# Fitting an antibody to a helical protein surface

A phenylalanine sits among acidic side chains on one helix of our target, an archaeal cyclodeaminase/cyclohydrolase domain-containing protein. The binder is an antibody Fv. All structures and binding effects here are computed, and none come from measurements.

Target: MGVEPSMNEGYSDVLDSIASSSPTPGGGSVAALTLAHAHSLAMMVARLTEGRERWKDGHDAAASTLASSVDGLRSALLLAERDAEAFDGVMLAFRMPRGSPTEVEERKQSIYSATLEAANTPLKTAKEAVTLLCSLTELARYGNSNALTDLAAAAELANSAAYIAGLNVRINTDSIESDEIDEIDFQIESLITQSTGAIEDIRGIISGRLGW

Starting design: VH: EVQLQESGPSLVKPSQTLSLTCSVTGDSSTAGGLSWIRKFPGNKLEYMGYIALDGRALYHPSLKSRISITRDTSKNQHYLQLSSVTTEDTATYYCANINQDYWGEGTLVTVSA VL: DIVLTQSPATLSVTPGDSVSLSCRASQSVQIFLHWYQQKSHESPRLLIKYAKLHESGIPSRFSGSGSGTDFTLSINSVETEDFGMYFCQQTYEFPWTFGGGTKLEIK

Folding the sequences together gives this model.
């Protein structure tokens, strides 16, 4: 006799961790976990589309979504872990000794490298969120109409993940100045603009199909 | 709808500074930041740089020592300056909101003695 | 910089023909690849964004495919208004770069 796990098993532990007084996991990790939820819903809609001959016009969009979101879900979970690790890396760098000129320079370079990584992690979350939104645009057009609200949820979560990731990029890039930082800021501004356009398109498609 | 229009001199001598203005008209509340792109003879396009709504500019690394992109929000104008030009800077220069696919008509600038 | 190589440099076709234009990236740009059309005396016009999504108002005879490093713009049954230059652009990493273009011309 097998014991089926509770839907809340393990998930409550993650929520408790987020709710704790520990600084990690924080908003950047939550952005990545939000993206993971979006991938799960996207795959659900894709499977409900692929499994029906009625929705054959959506089969290509569904196959494309499944092909990318299986890896995308795994990547999002890794990005949640990487975000917490990047924060810890910044804290460790700030704790480095500074009793000599050599130590001061090593600490300075370590803080820069750690902060750059802490900005690059949410940047990747935002890129992957936009990638998912592009996939969802086609699935919204041709996918199973009985799953459109689940698709809408996936799209809203992906857009939210991009926005939250953007805040976490900016908090890190504001703390240092360099050409690399300016490039990251440019990319995230562009990604947020792209995400906003994509969610507006998806909302319009879904509203049209549902008659709302 | 946003409309973009480039203006400035069509002929610049080598070693001088190329200066162009992009005028923005229409519903600027939907405009994003502004890009400068140039098209060389032979149809090669180069993304030159970008200015965000908050005024921060980002430049192509090969141009960084010579380029300045600025704006005047009260006039809805953006400016491109490219110093120390050579004949290799001869191109049609565009301003654009590339994220929303708004492009100016372009202006040909010839660098010649 | 990510280099985008477009081929062929020129396509000479008769209206009604179907054609494919290639864009190859020097490293993965995932789906962050866009296609522009530029006709004589006009500004560039976005046709396809994110490898395969139509911009508003673009005829269905245009389609995009690919991801990663290899991308294709297809035009099913070329019309006379389609002649001109076609450019791919990547927005995966800065600096954003364009391909060298493919000229589509009447045979």
């Amino acid at each position: 006799m097998g014991v089926e796990p509770s839907m809340n098993e393990g998930y409550s532990d993650v929520l408790d961790s987020i709710a704790s007084s520990s600084p990690t996991p924080g908003g950047g990790s939550v952005a990545a976990l939000t993206l993971a939820h979006a991938h799960s819903l996207a795959m659900m809609v894709a499977r409900l589309t692929e499994g029906r001959e009625r929705w054959k016009d959506g089969h290509d969009a569904a196959a494309s979504t499944l092909a990318s979101s299986v890896d995308g879900l795994r990547s999002a979970l890794l990005l949640a872990e990487r975000d917490a690790e990047a924060f810890d890396g910044v804290m460790l760098a700030f704790r480095m000794p500074r009793g000599s000129p050599t130590e001061v320079e090593e600490r300075k370079q370590s803080i820069y490298s750690a902060t750059l990584e802490a900005a690059n992690t949410p940047l990747k979350t935002a890129k992957e969120a936009v990638t998912l939104l592009c996939s969802l645009t086609e699935l919204a057009r041709y996918g199973n109409s009985n799953a459109l609200t689940d698709l809408a949820a996936a799209a809203e979560l992906a857009n939210s993940a991009a926005y939250i990731a953007g805040l976490n990029v900016r908090i890190n890039t504001d703390s240092i100045e360099s050409d690399e930082i300016d490039e990251i800021d440019f990319q995230i501004e562009s990604l947020i603009t792209q995400s906003t356009g994509a969610i507006e398109d998806i909302r319009g498609i879904i509203s049209g199909r549902l008659g709302w | 709808e946003v409309q973009l229009q480039e203006s400035g001199p069509s002929l610049v001598k080598p070693s001088q500074t190329l200066s162009l203005t992009c005028s923005v008209t229409g519903d600027s509340s939907t405009a994003g930041g502004l890009s400068w792109i140039r098209k060389f003879p032979g149809n090669k396009l180069e993304y030159m740089g970008y200015i965000a709504l908050d005024g921060r500019a980002l430049y192509h690394p090969s141009l960084k020592s010579r380029i300045s992109i600025t704006r005047d929000t009260s006039k809805n104008q953006h400016y491109l300056q490219l110093s120390s030009v050579t004949t290799e800077d001869t191109a049609t220069y565009y301003c654009a909101n590339i994220n929303q696919d708004y492009w100016g008509e372009g202006t040909l600038v010839t660098v010649s003695a | 910089d990510i280099v985008l190589t477009q081929s062929p440099a020129t396509l000479s076709v008769t209206p009604g023909d179907s054609v494919s234009l290639s864009c190859r990236a020097s490293q993965s740009v995932q789906i962050f690849l866009h296609w522009y059309q530029q006709k004589s005396h006009e500004s560039p016009r976005l046709l396809i964004k994110y490898a395969k999504l139509h911009e508003s108002g673009i005829p269905s005879r245009f389609s995009g495919s690919g991801s990663g490093t290899d991308f294709t713009l297809s035009i099913n049954s070329v019309e006379t208004e389609d002649f001109g230059m076609y450019f791919c652009q990547q927005t995966y990493e800065f600096p954003w770069t364009f391909g060298g273009g493919t000229k589509l011309e009447i045979k």

That phenylalanine is F186, and its neighbors include D182, E183, D185 and E189. Binder residues are marked heavy or light and numbered sequentially along each chain; unmarked residues are the target's. Each trial alters the working design, the best one so far.

## Trial 1: light F32R

Problem: How is light F32R predicted to fare against the working design?

Solution: Far worse. In CDR-L1, light F32 rests against K127 and L191. With arginine, the complex cannot be placed reliably, so its contacts are unknown. A positive charge beside K127 is a plausible cause.

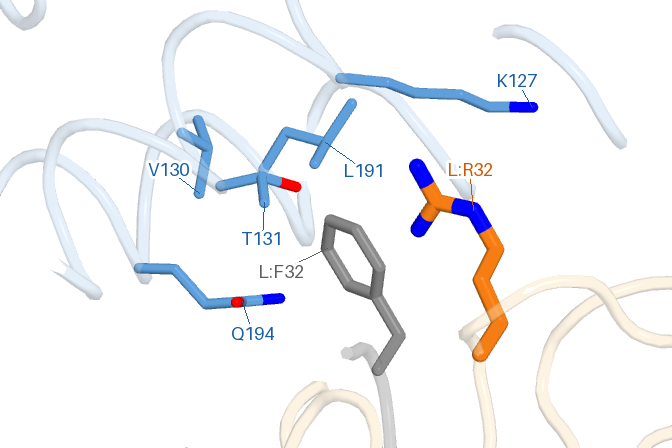
Light F32R near K127 and L191, with the old side chain gray, the new one orange and target residues blue. Here and below, any dashes link polar atoms that lie close in one sampled model; some don't hold up in repeat predictions, and the text doesn't count them.

## Trial 2: light K52R

Problem: Is the light K52R variant expected to bind more strongly?

Solution: No, about as well. Either side chain hydrogen-bonds to S64 from CDR-L2, so they appear interchangeable. Lysine stays.

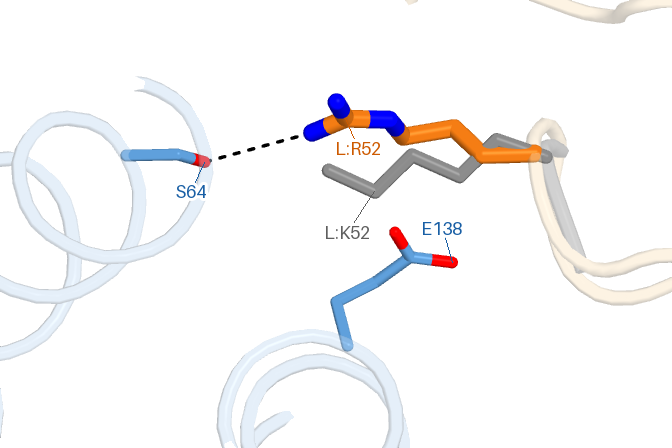
Light K52R with S64 and E138.

## Trial 3: heavy Y50R, heavy D54M, light I31W

Problem: What is the computed verdict on heavy Y50R, heavy D54M and light I31W?

Solution: Strongly unfavorable. Originally, heavy Y50 in CDR-H2 lies against F186 and hydrogen-bonds to E189, heavy D54 pairs with R170, and light I31 touches T131 and C134. The variant has no dependable modelled arrangement, and we cannot single out a cause.

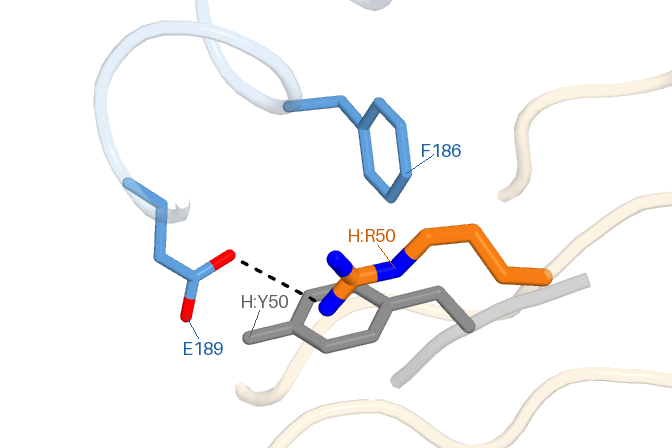
Heavy Y50R with F186 and E189.

## Trial 4: light F32K, L53Y, F94L

Problem: What do light F32K, L53Y and F94L do to predicted binding?

Solution: It weakens. Light K32 replaces packing with a like charge near K127, echoing the suspected problem with arginine. Light Y53 keeps C134 but trades E138 for S135, while light L94 retains E183 and F186. Repulsion may contribute, though it is not isolated.

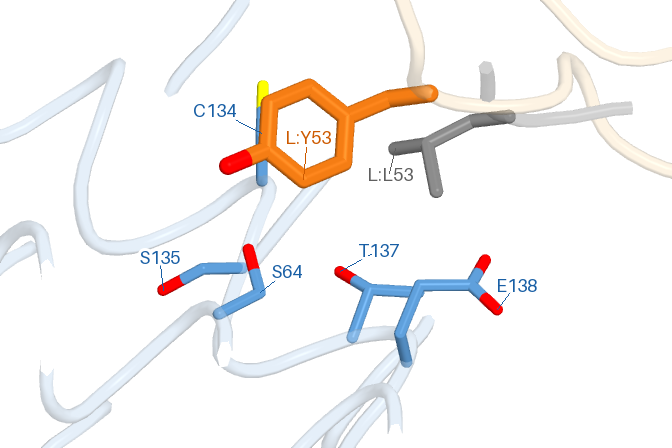
Light L53Y with C134, S135 and E138.

## Trial 5: light Q30E

Problem: How does light Q30E compare with the working design in the prediction?

Solution: It fares better. The CDR-L1 glutamine only grazes T131, whereas glutamate forms a salt bridge with K124. The similar-sized side chain adds a complementary charge, which likely explains the gain. Light E30 joins the working design.

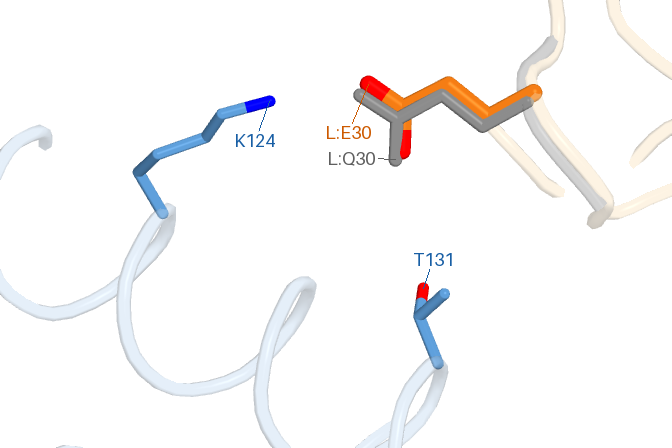
Light Q30E with K124 and T131.

## Trial 6: heavy L58K, light W96S

Problem: Do heavy L58K and light W96S make a stronger predicted binder?

Solution: No, a weaker one. Heavy L58 covers D182, E183 and F186; lysine instead forms salt bridges with D182 and D185. In CDR-L3, light S96 keeps F186 but loses S190. The binder shifts, and heavy Y50 loses its hydrogen bond to E189. The new charge pairs apparently cannot repay these losses.

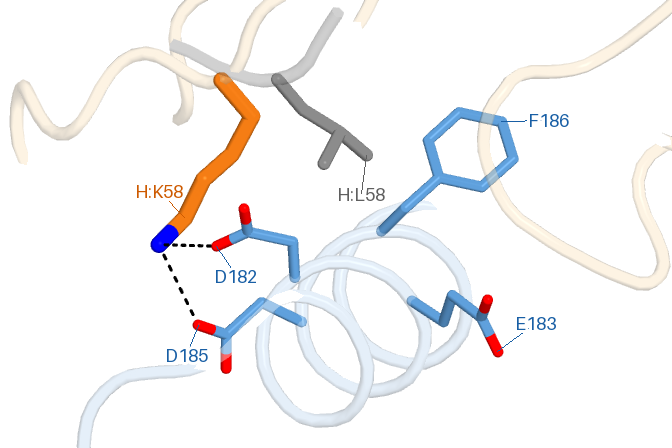
Heavy L58K with D182, E183, D185 and F186.

## Trial 7: light F32G, Y50R

Problem: What is the modelled verdict on light F32G with Y50R?

Solution: Binding is much weaker. Light G32 has no side chain to reach K127 or L191. In CDR-L2, light R50 keeps C134 and the Q194 hydrogen bond and adds one to T131, but gives up the tyrosine's packing on V130 and Q194. Losing both rings probably costs too much contact surface.

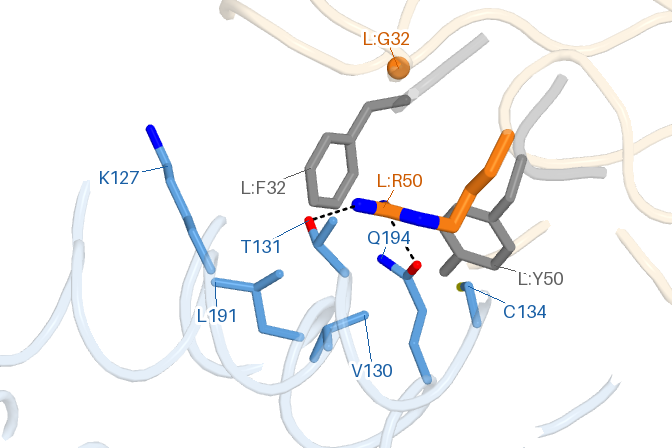
Light Y50R and F32G with K127, V130, C134, L191 and Q194.

## Trial 8: heavy Y50N, heavy L58K, light Y50A

Problem: What consequence is expected from heavy Y50N, heavy L58K and light Y50A?

Solution: Binding becomes far weaker. Heavy N50 touches F186 but loses the E189 hydrogen bond. Heavy K58 lies against D185 and F186, this time without salt bridges. Light A50 retains only C134. Shrinking both tyrosines plausibly strips away packing and hydrogen bonds together.

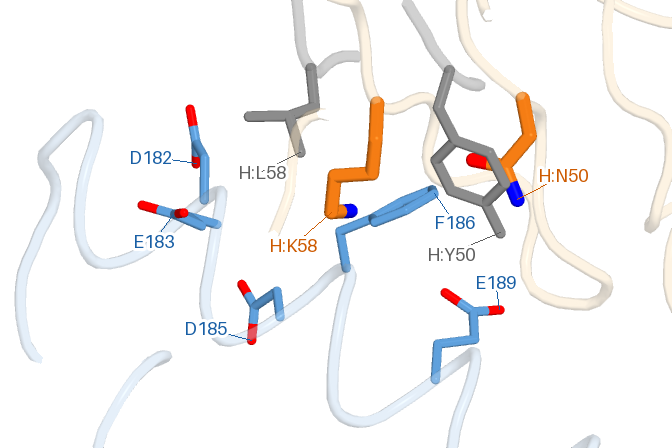
Heavy L58K and Y50N with D182, D185, F186 and E189.

## Trial 9: heavy L53E, heavy R56K, light T91N

Problem: How is the variant with heavy L53E, heavy R56K and light T91N predicted to fare?

Solution: Better. In CDR-H2, heavy K56 preserves the salt bridges to D182 and D185 without the arginine's closeness to positive R170. Heavy E53 brushes E189, and light N91 brushes Q187 and Q194, where their predecessors made no lasting contact. Reduced repulsion might help, but credit belongs to the group. All three changes carry forward.

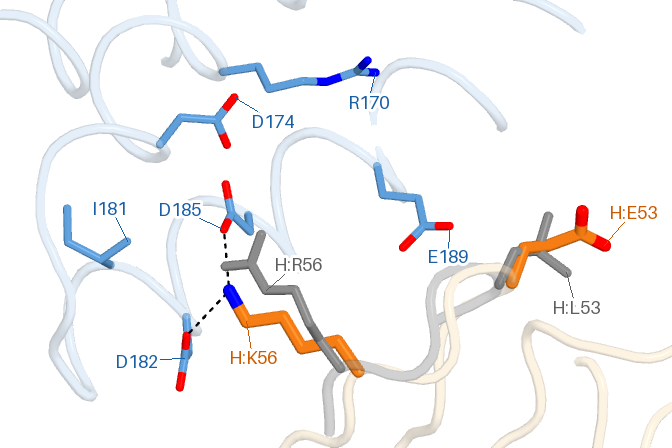
Heavy R56K and L53E with R170, D182, D185 and E189.

## Trial 10: heavy A52M, light Y92D

Problem: Is binding computed to be stronger with heavy A52M and light Y92D?

Solution: Yes, stronger. Heavy A52 hardly reaches E189, while the longer methionine spreads across D185, F186 and E189. In CDR-L3, light D92 replaces packing and a backbone hydrogen bond to K127 with a salt bridge. Light E30 also pairs with K127, and the heavy E53 backbone bonds to E189. Fuller packing and matched charges seem to outweigh some contacts lost elsewhere. Both changes are kept.

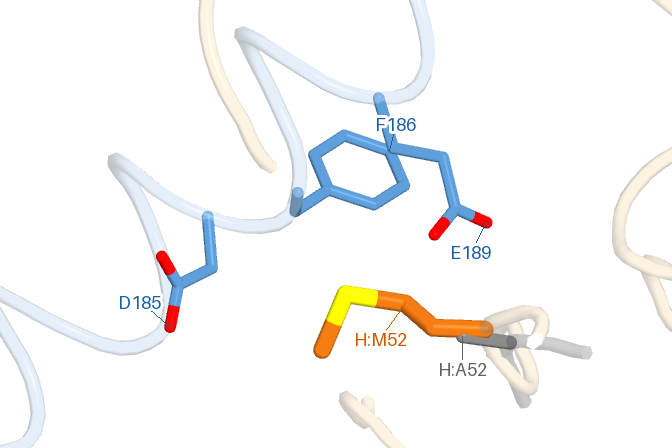
Heavy A52M with D185, F186 and E189.

## Trial 11: heavy K56R, light F94Y, light W96F

Problem: What is the predicted verdict on heavy K56R, light F94Y and light W96F?

Solution: No real change. Heavy R56 keeps the salt bridges and again approaches R170, which cautions against crediting lysine alone for the earlier gain. Light Y94 retains E183 and F186, and light F96 keeps F186 but loses S190. These aromatic swaps appear tolerable in this combination, but the working design stands.

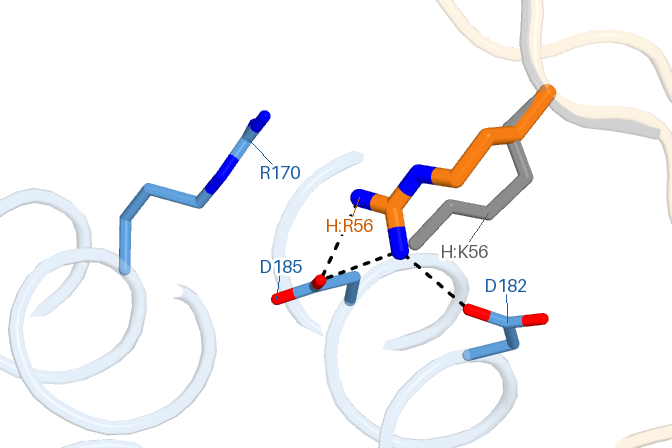
Heavy K56R with R170, D182 and D185.

## Trial 12: light H54L

Problem: What effect does light H54L have on modelled binding?

Solution: Essentially none. The CDR-L2 histidine has no consistent target contact, and leucine only skims R141. The position seems too peripheral to matter, and histidine stays.

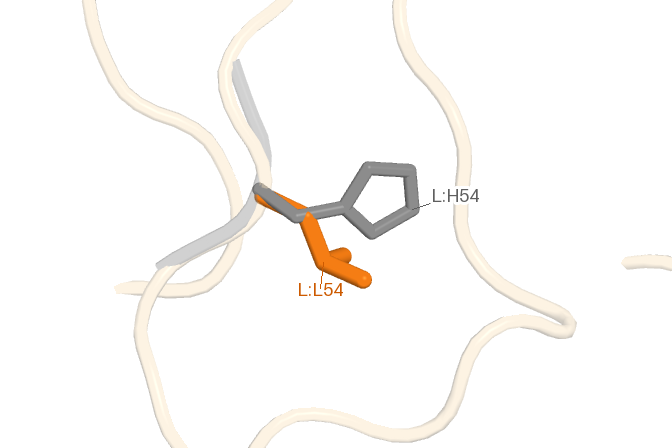
Light H54L, with no target residue close enough to be drawn.

## Trial 13: light L53I

Problem: How is light L53I expected to compare with the working design?

Solution: About equally. Both isomers sit against C134 and E138, suggesting that either branching pattern fits. Leucine is retained.

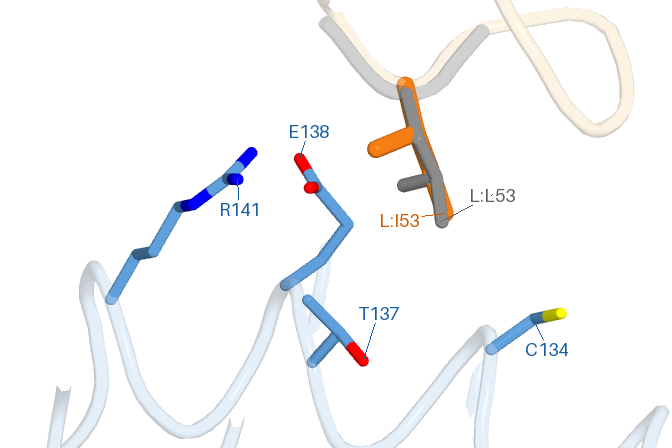
Light L53I with C134 and E138.

## Trial 14: heavy G33N, heavy L58V, light N91R

Problem: Do heavy G33N, heavy L58V and light N91R yield a stronger predicted binder?

Solution: No, a weaker one. Heavy N33 in CDR-H1 grazes E189, as glycine does. The shorter heavy V58 loses E183, and light R91 loses a faint touch on Q194. The salt bridge from light E30 to K127 also disappears. Several small losses may add up.

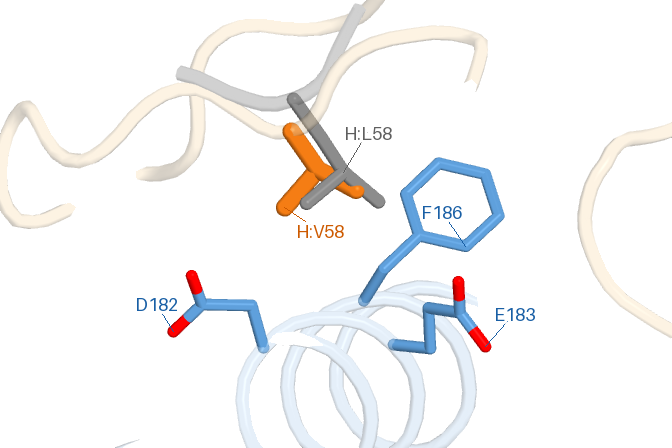
Heavy L58V with D182, E183 and F186.

## Trial 15: heavy Y50F, heavy N99G, light I31R

Problem: What is the computed verdict on heavy Y50F, heavy N99G and light I31R?

Solution: Strongly unfavorable. Heavy F50 keeps its packing but lacks the hydroxyl that bonds to E189. Heavy G99 in CDR-H3 gives up T193. Light R31 exchanges a snug fit on T131 and C134 for glancing contacts, and light E30 loses K127. Any of these could contribute.

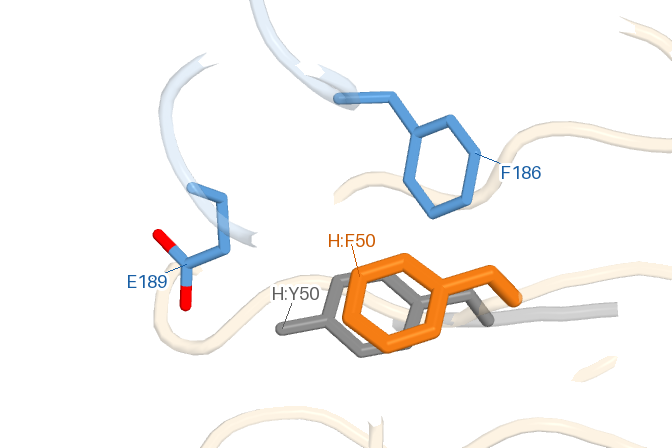
Heavy Y50F with F186 and E189.

## The resulting design

The best design comes from trial 10 and carries heavy A52M, L53E and R56K with light Q30E, T91N and Y92D. It is predicted to bind far better than the start, through a confidently modelled interface.

Final design: VH: EVQLQESGPSLVKPSQTLSLTCSVTGDSSTAGGLSWIRKFPGNKLEYMGYIMEDGKALYHPSLKSRISITRDTSKNQHYLQLSSVTTEDTATYYCANINQDYWGEGTLVTVSA VL: DIVLTQSPATLSVTPGDSVSLSCRASQSVEIFLHWYQQKSHESPRLLIKYAKLHESGIPSRFSGSGSGTDFTLSINSVETEDFGMYFCQQNDEFPWTFGGGTKLEIK

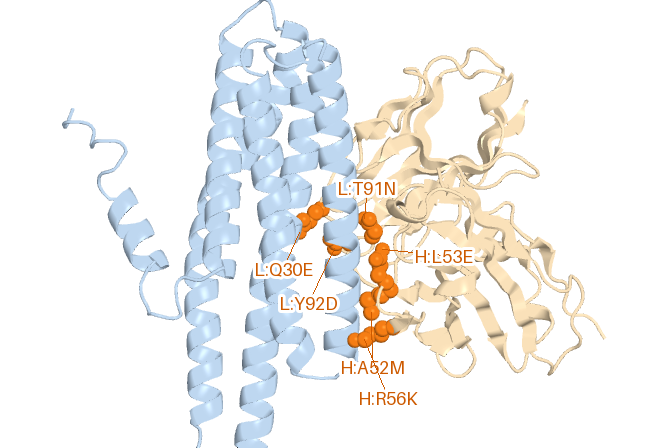
The final complex, with the target pale blue, the binder pale orange and side chains that differ from the start as orange spheres.

## What this target wants

The predictions favor surrounding F186 with substantial hydrophobic side chains: methionine at heavy 52, leucine at heavy 58, aromatics at light 94 and 96, and tyrosine at heavy 50, whose hydroxyl also reaches E189. Along the patch from K127 to E138, they favor light I31, F32 and Y50, the last also bonding to Q194, with leucine or isoleucine at light 53.

Favored charges complement their surroundings. Acids at light 30 and 92 meet K127, and a base at heavy 56 meets D182 and D185. Framework lysines at heavy 64 and light 49 pair with D179 and D201.

The predictions discourage positive charge at light 32, replacing either position 50 tyrosine, and trading heavy L58's packing for charge. Most of this evidence comes from combined changes; only the benefit of light Q30E and the cost of light F32R are isolated.